Nanobody mutations against enoyl-ACP reductase

The target is bacterial enoyl-[acyl-carrier-protein] reductase [NADH].

Target sequence: MSLNLSDKTYVIMGVANKHSIAWGIAQALDQAGATLIFTIMSDRFKKSLTKLTAELEHNKEPMIVNCDVSEDQDVENAFKEIKGKVDGIDGVVHAIAFANKEDIEGRYVDTSRDGFLHSLNISAYSLTKVANESKELMNEGGSIVTLTYLGGERAVPNYNLMGVSKSALESSVRYLAQDLGQDGIRVNAVSAGPIRTLSSKAVGDFSTILSEIEKRAPLKRNIDQIEVGNSVAFLLSDLASGVTGEVLHVDSGYHIVG

Starting nanobody binder, numbered sequentially along its chain: QVQLQESGGGLVQAGGSLRLSCAASGSTISNYTLGWYRQAPGKLRELVAAIDDGGFTYYADSVKGRFTISRDNAKNTVYLQMNSLKAEDTAVYYCNALINVLGFELGYWGQGTQVTVSS

Folding the sequences together gives this model.
């Protein structure tokens, strides 16, 4: 049976287009009856997002707020704007990460200082800032979920700097869970396997990874956006009241194969 | 992997026009969100225009009505038509391509092309 979140309000950060993992999360939460607020990194995403949300059942015209997470003031302003419109929120989905090509391909040892700092700022530190700015808005039993990948746990070819950023992110999940647990707020990550999309097919290394998962993962298939969305919905819900500081793998079991 | 090369910059009189081109190689760009950024001396790089894979466009307020972004997926090229140019449009213009993979935005940049608008 479907999870019922009809009394819950969630902030979703990181929907860029229909292929975003965060879009699968939005669909799962909408199907569960939740009220959704979206943030976007800049106005460049607004038209695309508005067309997507028009397809939702319960959130056709949601609140959409600009939030460039690389700027502390933008994060502060975004949550101040949300606070002005709602009495409280029940959670935040943090699905934001970035790196430049030159820091992903090639040798990790050649990573630029500026690229390193930029990726960690957007991909890892932003969770801490978002948690800090959202905590006073949280209703009792609030929940924060971020997204990670196996490349934060193991060296994955051509993941390089993003692997370092995801490792930092996963460590931050544990420290935020410890700290915010005193406030009744849970903090978790979903480690999502790659999803077969037009975007993932267009990047050759990811096509290889998709094929490898089909051969070697215990479930012998790639996952889809809604499977990630359902697991995130669980972690956001009161059914996960005993779960914090966790990294839940949604990857057909690929993480256990050597 | 995608490589981006800008062209079409140069010196132009105020009120004039230029068309920038950004040719991609190494992969098709049909699934990418494409954009033009600019950076004037001593200023931060700013987004000027963007076009997503579905054709939706964005323009910064400073260029709206004067600039037009377009893409030709068959030629693997994105364009910026710049009309009614002003001295304040003087900058290095950078082509950008973004694709979301494995839960992160992967960014590609060209080397830039200089646009100089004289009075």
């Amino acid at each position: 049976m479907s999870l019922n979140l009809s009394d819950k309000t969630y902030v979703i950060m990181g929907v860029a287009n229909k292929h975003s993992i965060a879009w699968g999360i939005a669909q799962a939460l909408d199907q569960a009856g939740a009220t959704l607020i979206f943030t976007i990194m800049s106005d460049r995403f607004k038209k695309s997002l508005t067309k997507l949300t028009a397809e939702l059942e319960h959130n056709k015209e949601p609140m959409i707020v600009n939030c460039d997470v690389s700027e502390d003031q933008d994060v502060e302003n975004a949550f101040k704007e949300i606070k002005g419109k709602v009495d409280g929120i029940d959670g935040v989905v943090h699905a934001i990460a970035f790196a430049n090509k030159e820091d992903i391909e090639g040798r990790y040892v050649d990573t630029s200082r500026d690229g390193f700092l930029h990726s960690l700022n957007i991909s890892a530190y932003s969770l801490t800032k978002v948690a800090n700015e959202s905590k006073e808005l949280m209703n009792e039993g609030g929940s924060i979920v971020t997204l990670t990948y196996l490349g934060g746990e193991r060296a994955v070819p051509n993941y390089n700097l993003m692997g370092v950023s995801k490792s930092a992110l996963e460590s931050s999940v544990r420290y935020l869970a410890q700290d915010l647990g005193q406030d009744g707020i849970r903090v978790n990550a979903v480690s999502a396997g790659p999803i077969r999309t037009l975007s993932s097919k267009a990047v050759g290394d990811f096509s290889t990874i998709l094929s490898e998962i089909e051969k070697r993962a215990p479930l012998k298939r790639n996952i889809d956006q809604i499977e990630v969305g359902n697991s995130v919905a669980f972690l956001l819900s009161d059914l996960a009241s005993g779960v914090t500081g966790e990294v839940l793998h949604v990857d057909s079991g690929y993480h256990i194969v050597g | 992997q995608v490589q981006l090369q800008e062209s079409g910059g140069g010196l132009v009189q105020a009120g004039g026009s230029l068309r920038l081109s950004c040719a991609a190689s190494g992969s098709t760009i049909s699934n990418y969100t494409l954009g033009w950024y600019r950076q004037a001396p001593g200023k931060l790089r700013e987004l000027v225009a963007a076009i997503d894979d579905g054709g939706f466009t964005y323009y910064a307020d400073s260029v709206k009505g004067r600039f037009t972004i377009s893409r030709d997926n068959a030629k693997n090229t994105v364009y910026l038509q710049m009309n009614s140019l002003k001295a304040e449009d003087t900058a290095v213009y950078y082509c950008n391509a973004l694709i979301n993979v494995l839960g992160f935005e992967l960014g590609y940049w060209g080397q830039g092309t200089q646009v100089t608008v004289s009075s």

Every structure and binding outcome here comes from computation rather than measurement.

1. Q: What happens to target engagement with threonine in place of the binder's Ile99 and leucine in place of its Phe104? A: Predicted engagement is far weaker. In the starting parent, Ile99 rests against target Ser199 and Val203, while Phe104 sits among target Ala97, Phe98, Ala99, Ile104, Tyr159 and Met162. Both mutations reduce hydrophobic bulk, a plausible cost, but the candidate cannot be placed reliably and neither can be blamed alone.

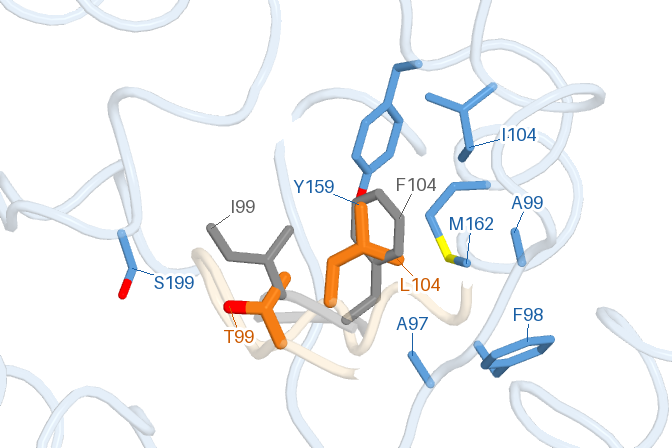
Leucine in place of Phe104 and threonine in place of Ile99, with old side chains gray, new ones orange, and target residues including Tyr159 and Ser199 blue. In every panel, a dashed line is a polar contact in that particular model; only those that persist from model to model count as bonds in the text.

2. Q: How does a binder with serine in place of Thr57 rank against the parent? A: About level in predicted binding. Either residue hydrogen-bonds to target Lys47 through its backbone, so threonine's methyl group appears dispensable.

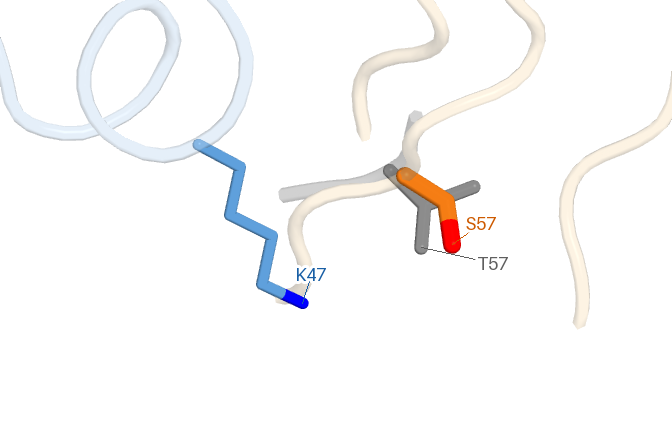
Serine in place of Thr57, beside target Lys47.

3. Q: What do aspartate in place of Phe56 and tyrosine in place of Asn96 do to binding? A: They weaken predicted binding. Asp56 keeps phenylalanine's contacts with target Lys47 and Lys51, adding a salt bridge to Lys51. Tyr96 grazes target Arg44, as asparagine does, and also Phe98. Hydrogen bonds from binder Tyr37 and Asp52 to target Arg44 and Ser48 disappear, possibly offsetting the new charge pair.

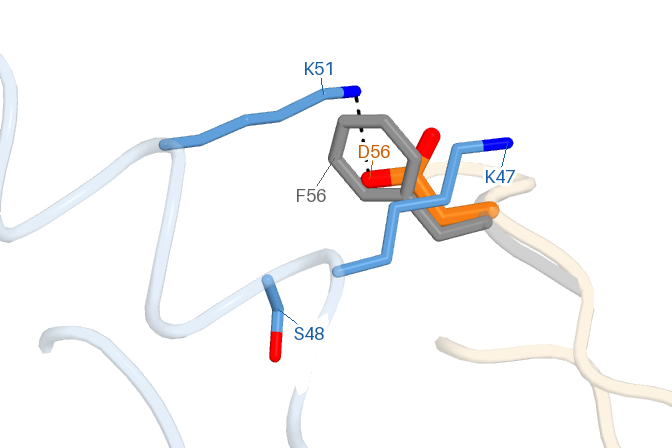
Aspartate in place of Phe56, with target Lys47, Ser48 and Lys51.

4. Q: How does engagement respond to tyrosine in place of Asn31 and serine in place of Thr57? A: Little change is predicted. Tyr31 trades asparagine's hydrogen bond to the target's Leu198 backbone for broader packing across Leu198, Ser199 and Ala202, perhaps an even exchange. Ser57 keeps the bond to target Lys47, while binder Val2 loses its bond to target Lys101.

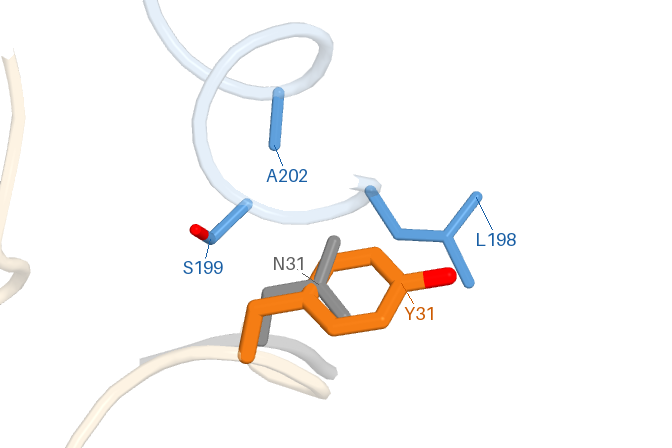
Tyrosine in place of Asn31, with target Leu198, Ser199 and Ala202.

5. Q: Where does a candidate with threonine in place of Gly103 and leucine in place of Phe104 rank? A: Far below the parent in predicted binding. Gly103 only brushes target Ile21, Ala97 and Lys166, and the candidate's placement is too uncertain to reveal new contacts. Both Leu104 candidates fare badly, casting suspicion on the loss of the ring, although neither isolates it.

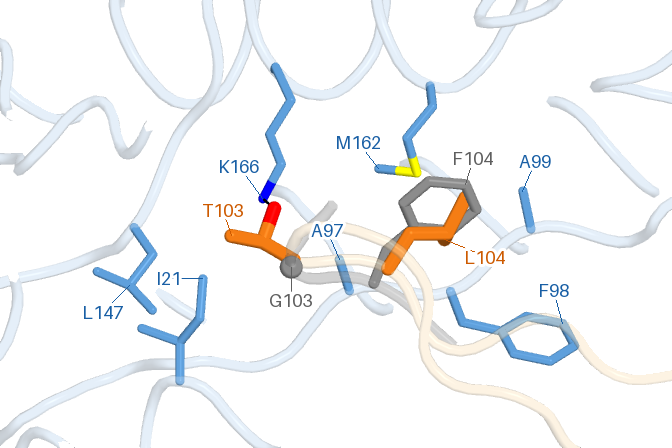
Threonine in place of Gly103 and leucine in place of Phe104, near target Ile21, Met162 and Lys166.

6. Q: How do histidine in place of Thr33 and tyrosine in place of Ile99 affect binding? A: Predicted binding holds steady. Whereas threonine skims target Arg44, His33 hydrogen-bonds to it and lies against both Arg44 and Phe45. Tyr99 gives up isoleucine's packing on target Ser199 and Val203, merely grazing Ser200. The gain and loss may cancel.

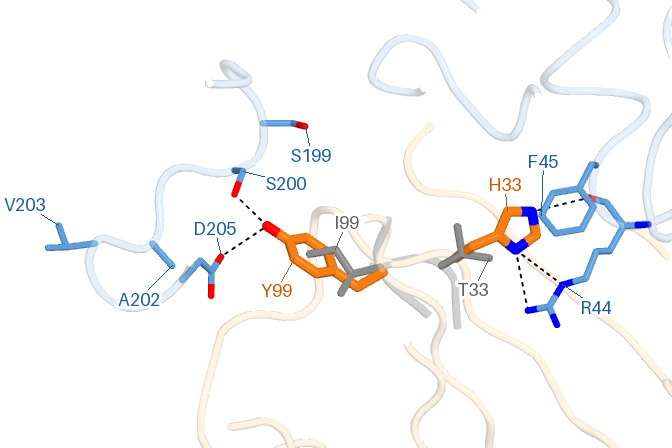
Histidine in place of Thr33 and tyrosine in place of Ile99, near target Arg44, Phe45, Ser199 and Val203.

7. Q: What follows for engagement from tyrosine in place of Asn31 and alanine in place of Gly107? A: Stronger engagement is predicted, and this candidate becomes the parent. Ala107 retains the backbone hydrogen bonds with target Ala99 and Lys101 and adds nonpolar contact with target Phe98. Tyr31 packs as in candidate 4, which shows no gain, so alanine's methyl group is the likelier contributor. The improvement comes despite lost hydrogen bonds from binder Val2 and Asp52.

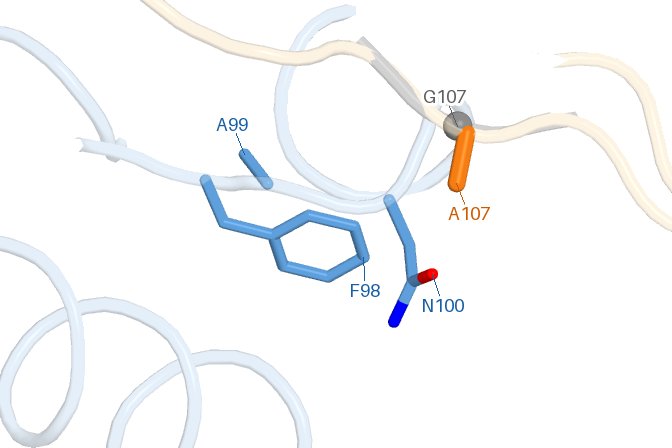
Alanine in place of Gly107, with target Phe98, Ala99 and Asn100.

8. Q: How does a candidate with glutamate in place of Gly35 and tyrosine in place of Ala50 rank? A: Far below the parent in modelled binding. Both original residues lie by target Arg44. Glu35 finds no stable partner, and Tyr50 exchanges packing on Arg44 for a hydrogen bond to target Ser48. Binder Tyr37, Thr57 and Tyr58 lose contacts with target Arg44, Lys47 and Asp43, respectively, suggesting that the added bulk displaces this face.

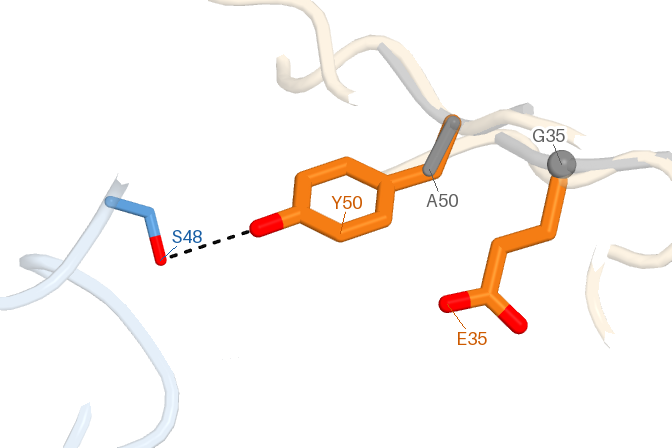
Glutamate in place of Gly35 and tyrosine in place of Ala50, with target Ser48 and the old binder overlaid on the new pose.

9. Q: What do asparagine in place of Asp52 and valine in place of Phe104 do to binding? A: They are predicted to weaken it. Either residue at binder position 52 only brushes target Ser48. Val104 touches target Ala97, Phe98 and Met162 but loses the ring's contacts with Ala99, Ile104 and Tyr159. An underfilled hydrophobic pocket is a reasonable explanation, though the mutations are not separated.

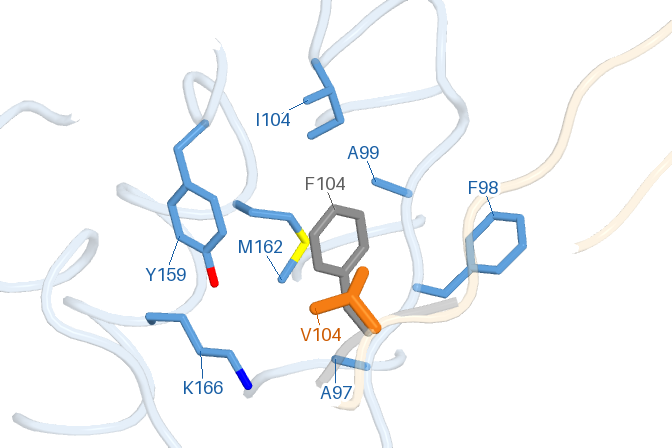
Valine in place of Phe104, near target Ala97, Ile104, Tyr159 and Met162.

10. Q: What is the consequence for engagement of leucine in place of Glu105? A: Predicted engagement is stronger, and the mutation joins the parent. Backbone hydrogen bonds with target Ala97 and Ala99 persist, and binder Asn100 gains a bond to target Asn17. The residue's own contacts do not explain the gain, but leucine may suit the nonpolar surroundings of target Phe45 and Phe98 better than a carboxylate does.

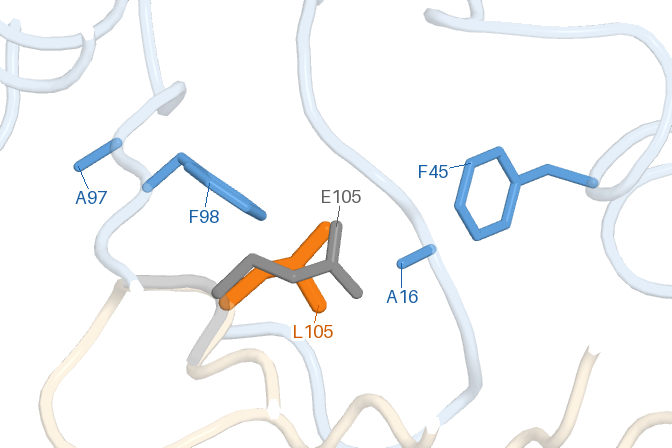
Leucine in place of Glu105, with target Ala16, Phe45, Ala97 and Phe98.

11. Q: Where does tyrosine in place of Phe104 leave the binder relative to the parent? A: About level in computed binding. The ring still meets target Ala97, Ile104, Tyr159 and Met162, though no longer Ala99. This pocket seems to favor an aromatic ring, with no evident benefit from a hydroxyl.

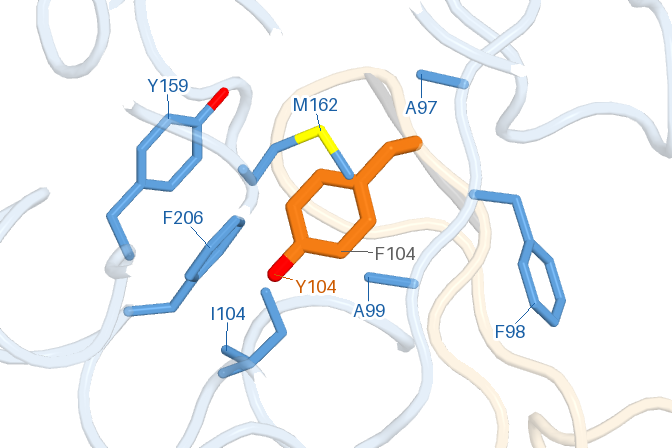
Tyrosine in place of Phe104, near target Ile104, Tyr159 and Met162.

12. Q: How do histidine in place of Thr33 and isoleucine in place of Leu98 affect binding? A: Nothing notable is predicted. His33 again hydrogen-bonds to target Arg44 and rests against Phe45, while Ile98 makes firmer contact with Phe45 than leucine does. These additions bring no clear gain, perhaps because burying polar groups costs them their bonds to water.

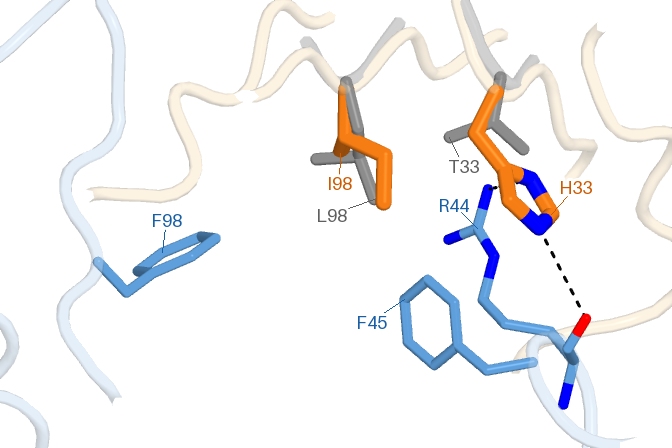
Histidine in place of Thr33 and isoleucine in place of Leu98, with target Arg44, Phe45 and Phe98.

13. Q: What happens to engagement with leucine in place of both Thr33 and Gly103? A: It is predicted to strengthen, and both mutations enter the parent. Where glycine makes only glancing contact, Leu103 nestles among target Ile21, Leu147, Thr148, Tyr149 and Ala192, and its backbone hydrogen-bonds to target Lys166. Leu33 leans on target Asn17, and binder Asp52 regains its bond to target Ser48. Filling a largely hydrophobic cavity plausibly helps, but either mutation could contribute.

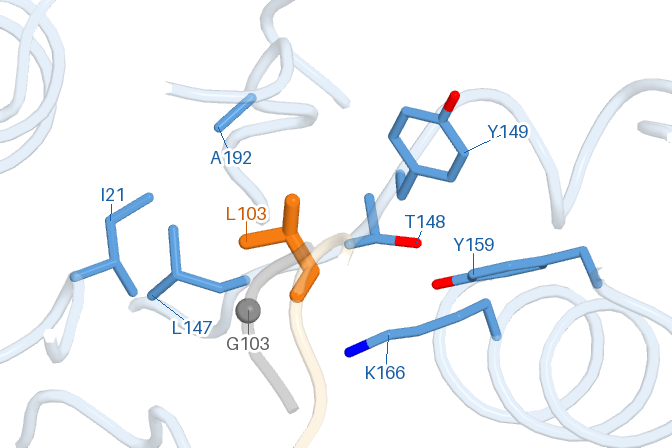
Leucine in place of Gly103, near target Ile21, Leu147, Tyr149 and Lys166.

14. Q: How does a candidate with serine in place of Tyr31 and phenylalanine in place of Leu106 rank? A: Below the parent in predicted binding. Ser31 keeps contact with target Leu198 and Ser199 and adds a hydrogen bond to the Leu198 backbone. Phe106 extends leucine's contact with target Lys101 to the target's Asn100 and Ile104. These contacts leave the decline unexplained.

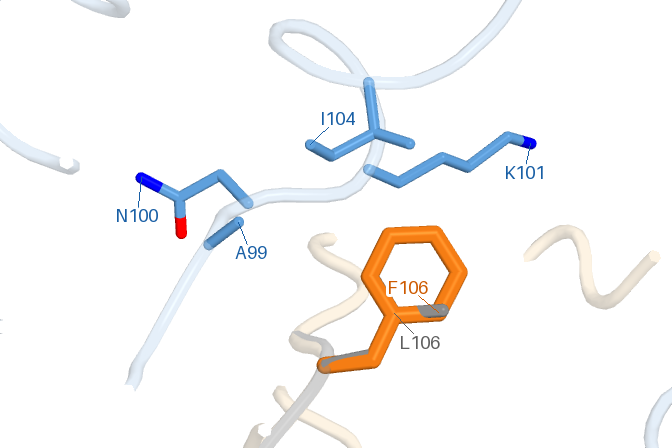
Phenylalanine in place of Leu106, near target Asn100, Lys101 and Ile104.

15. Q: What do isoleucine in place of Tyr31 and tyrosine in place of Asp52 do to binding? A: They greatly weaken predicted binding. Ile31 loses hold of target Leu198 and Ser199. Tyr52 swaps the bond to target Ser48 for packing on Arg44 and Phe45 and bonds to their backbone. Binder Leu33, Ala50 and Thr57 also lose contacts, so the pair may shift the surrounding interface.

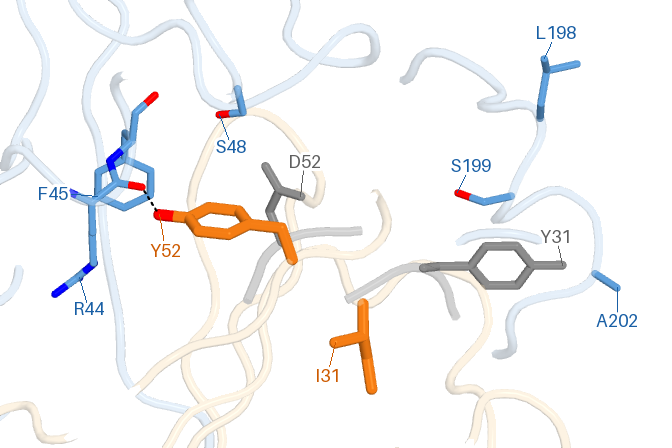
Isoleucine in place of Tyr31 and tyrosine in place of Asp52, near target Arg44, Phe45, Ser48 and Leu198.

The best design is candidate 13, which carries Tyr31, Leu33, Leu103, Leu105 and Ala107 and far exceeds the start in predicted binding.

Final sequence: QVQLQESGGGLVQAGGSLRLSCAASGSTISYYLLGWYRQAPGKLRELVAAIDDGGFTYYADSVKGRFTISRDNAKNTVYLQMNSLKAEDTAVYYCNALINVLLFLLAYWGQGTQVTVSS

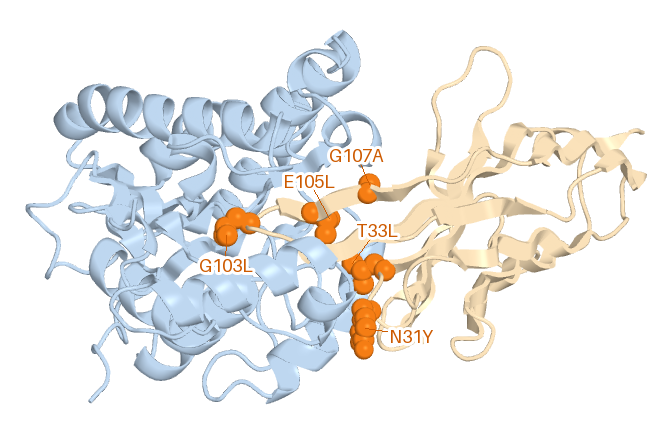
The final complex, with the target pale blue, the binder pale orange and side chains that differ from the start as orange spheres.

The predictions favor a hydrophobic CDR3 loop at the heart of the interface. They point to binder Leu102 against target Tyr149 and Tyr159, Leu103 reaching target Ile21 and Leu147, and an aromatic residue at binder position 104 beside target Met162. Binder positions 105 and 107 pair with the target's backbone at Ala97, Ala99 and Lys101, with leucine and alanine, respectively, favored next to target Phe98.

Around this core, the favored binder has Tyr31 on target Leu198 and Leu33 on target Asn17, and preserves the contacts of its Tyr37, Ala50, Asp52, Phe56 and Thr57 with the target helix bearing Arg44 and Ser48. Mostly on evidence from paired mutations, the predictions discourage smaller aliphatic residues at binder position 104, glutamate at 105, and bulkier side chains at 35, 50 or 52. A new hydrogen bond or salt bridge appears to be a poor trade when established contacts are lost with it.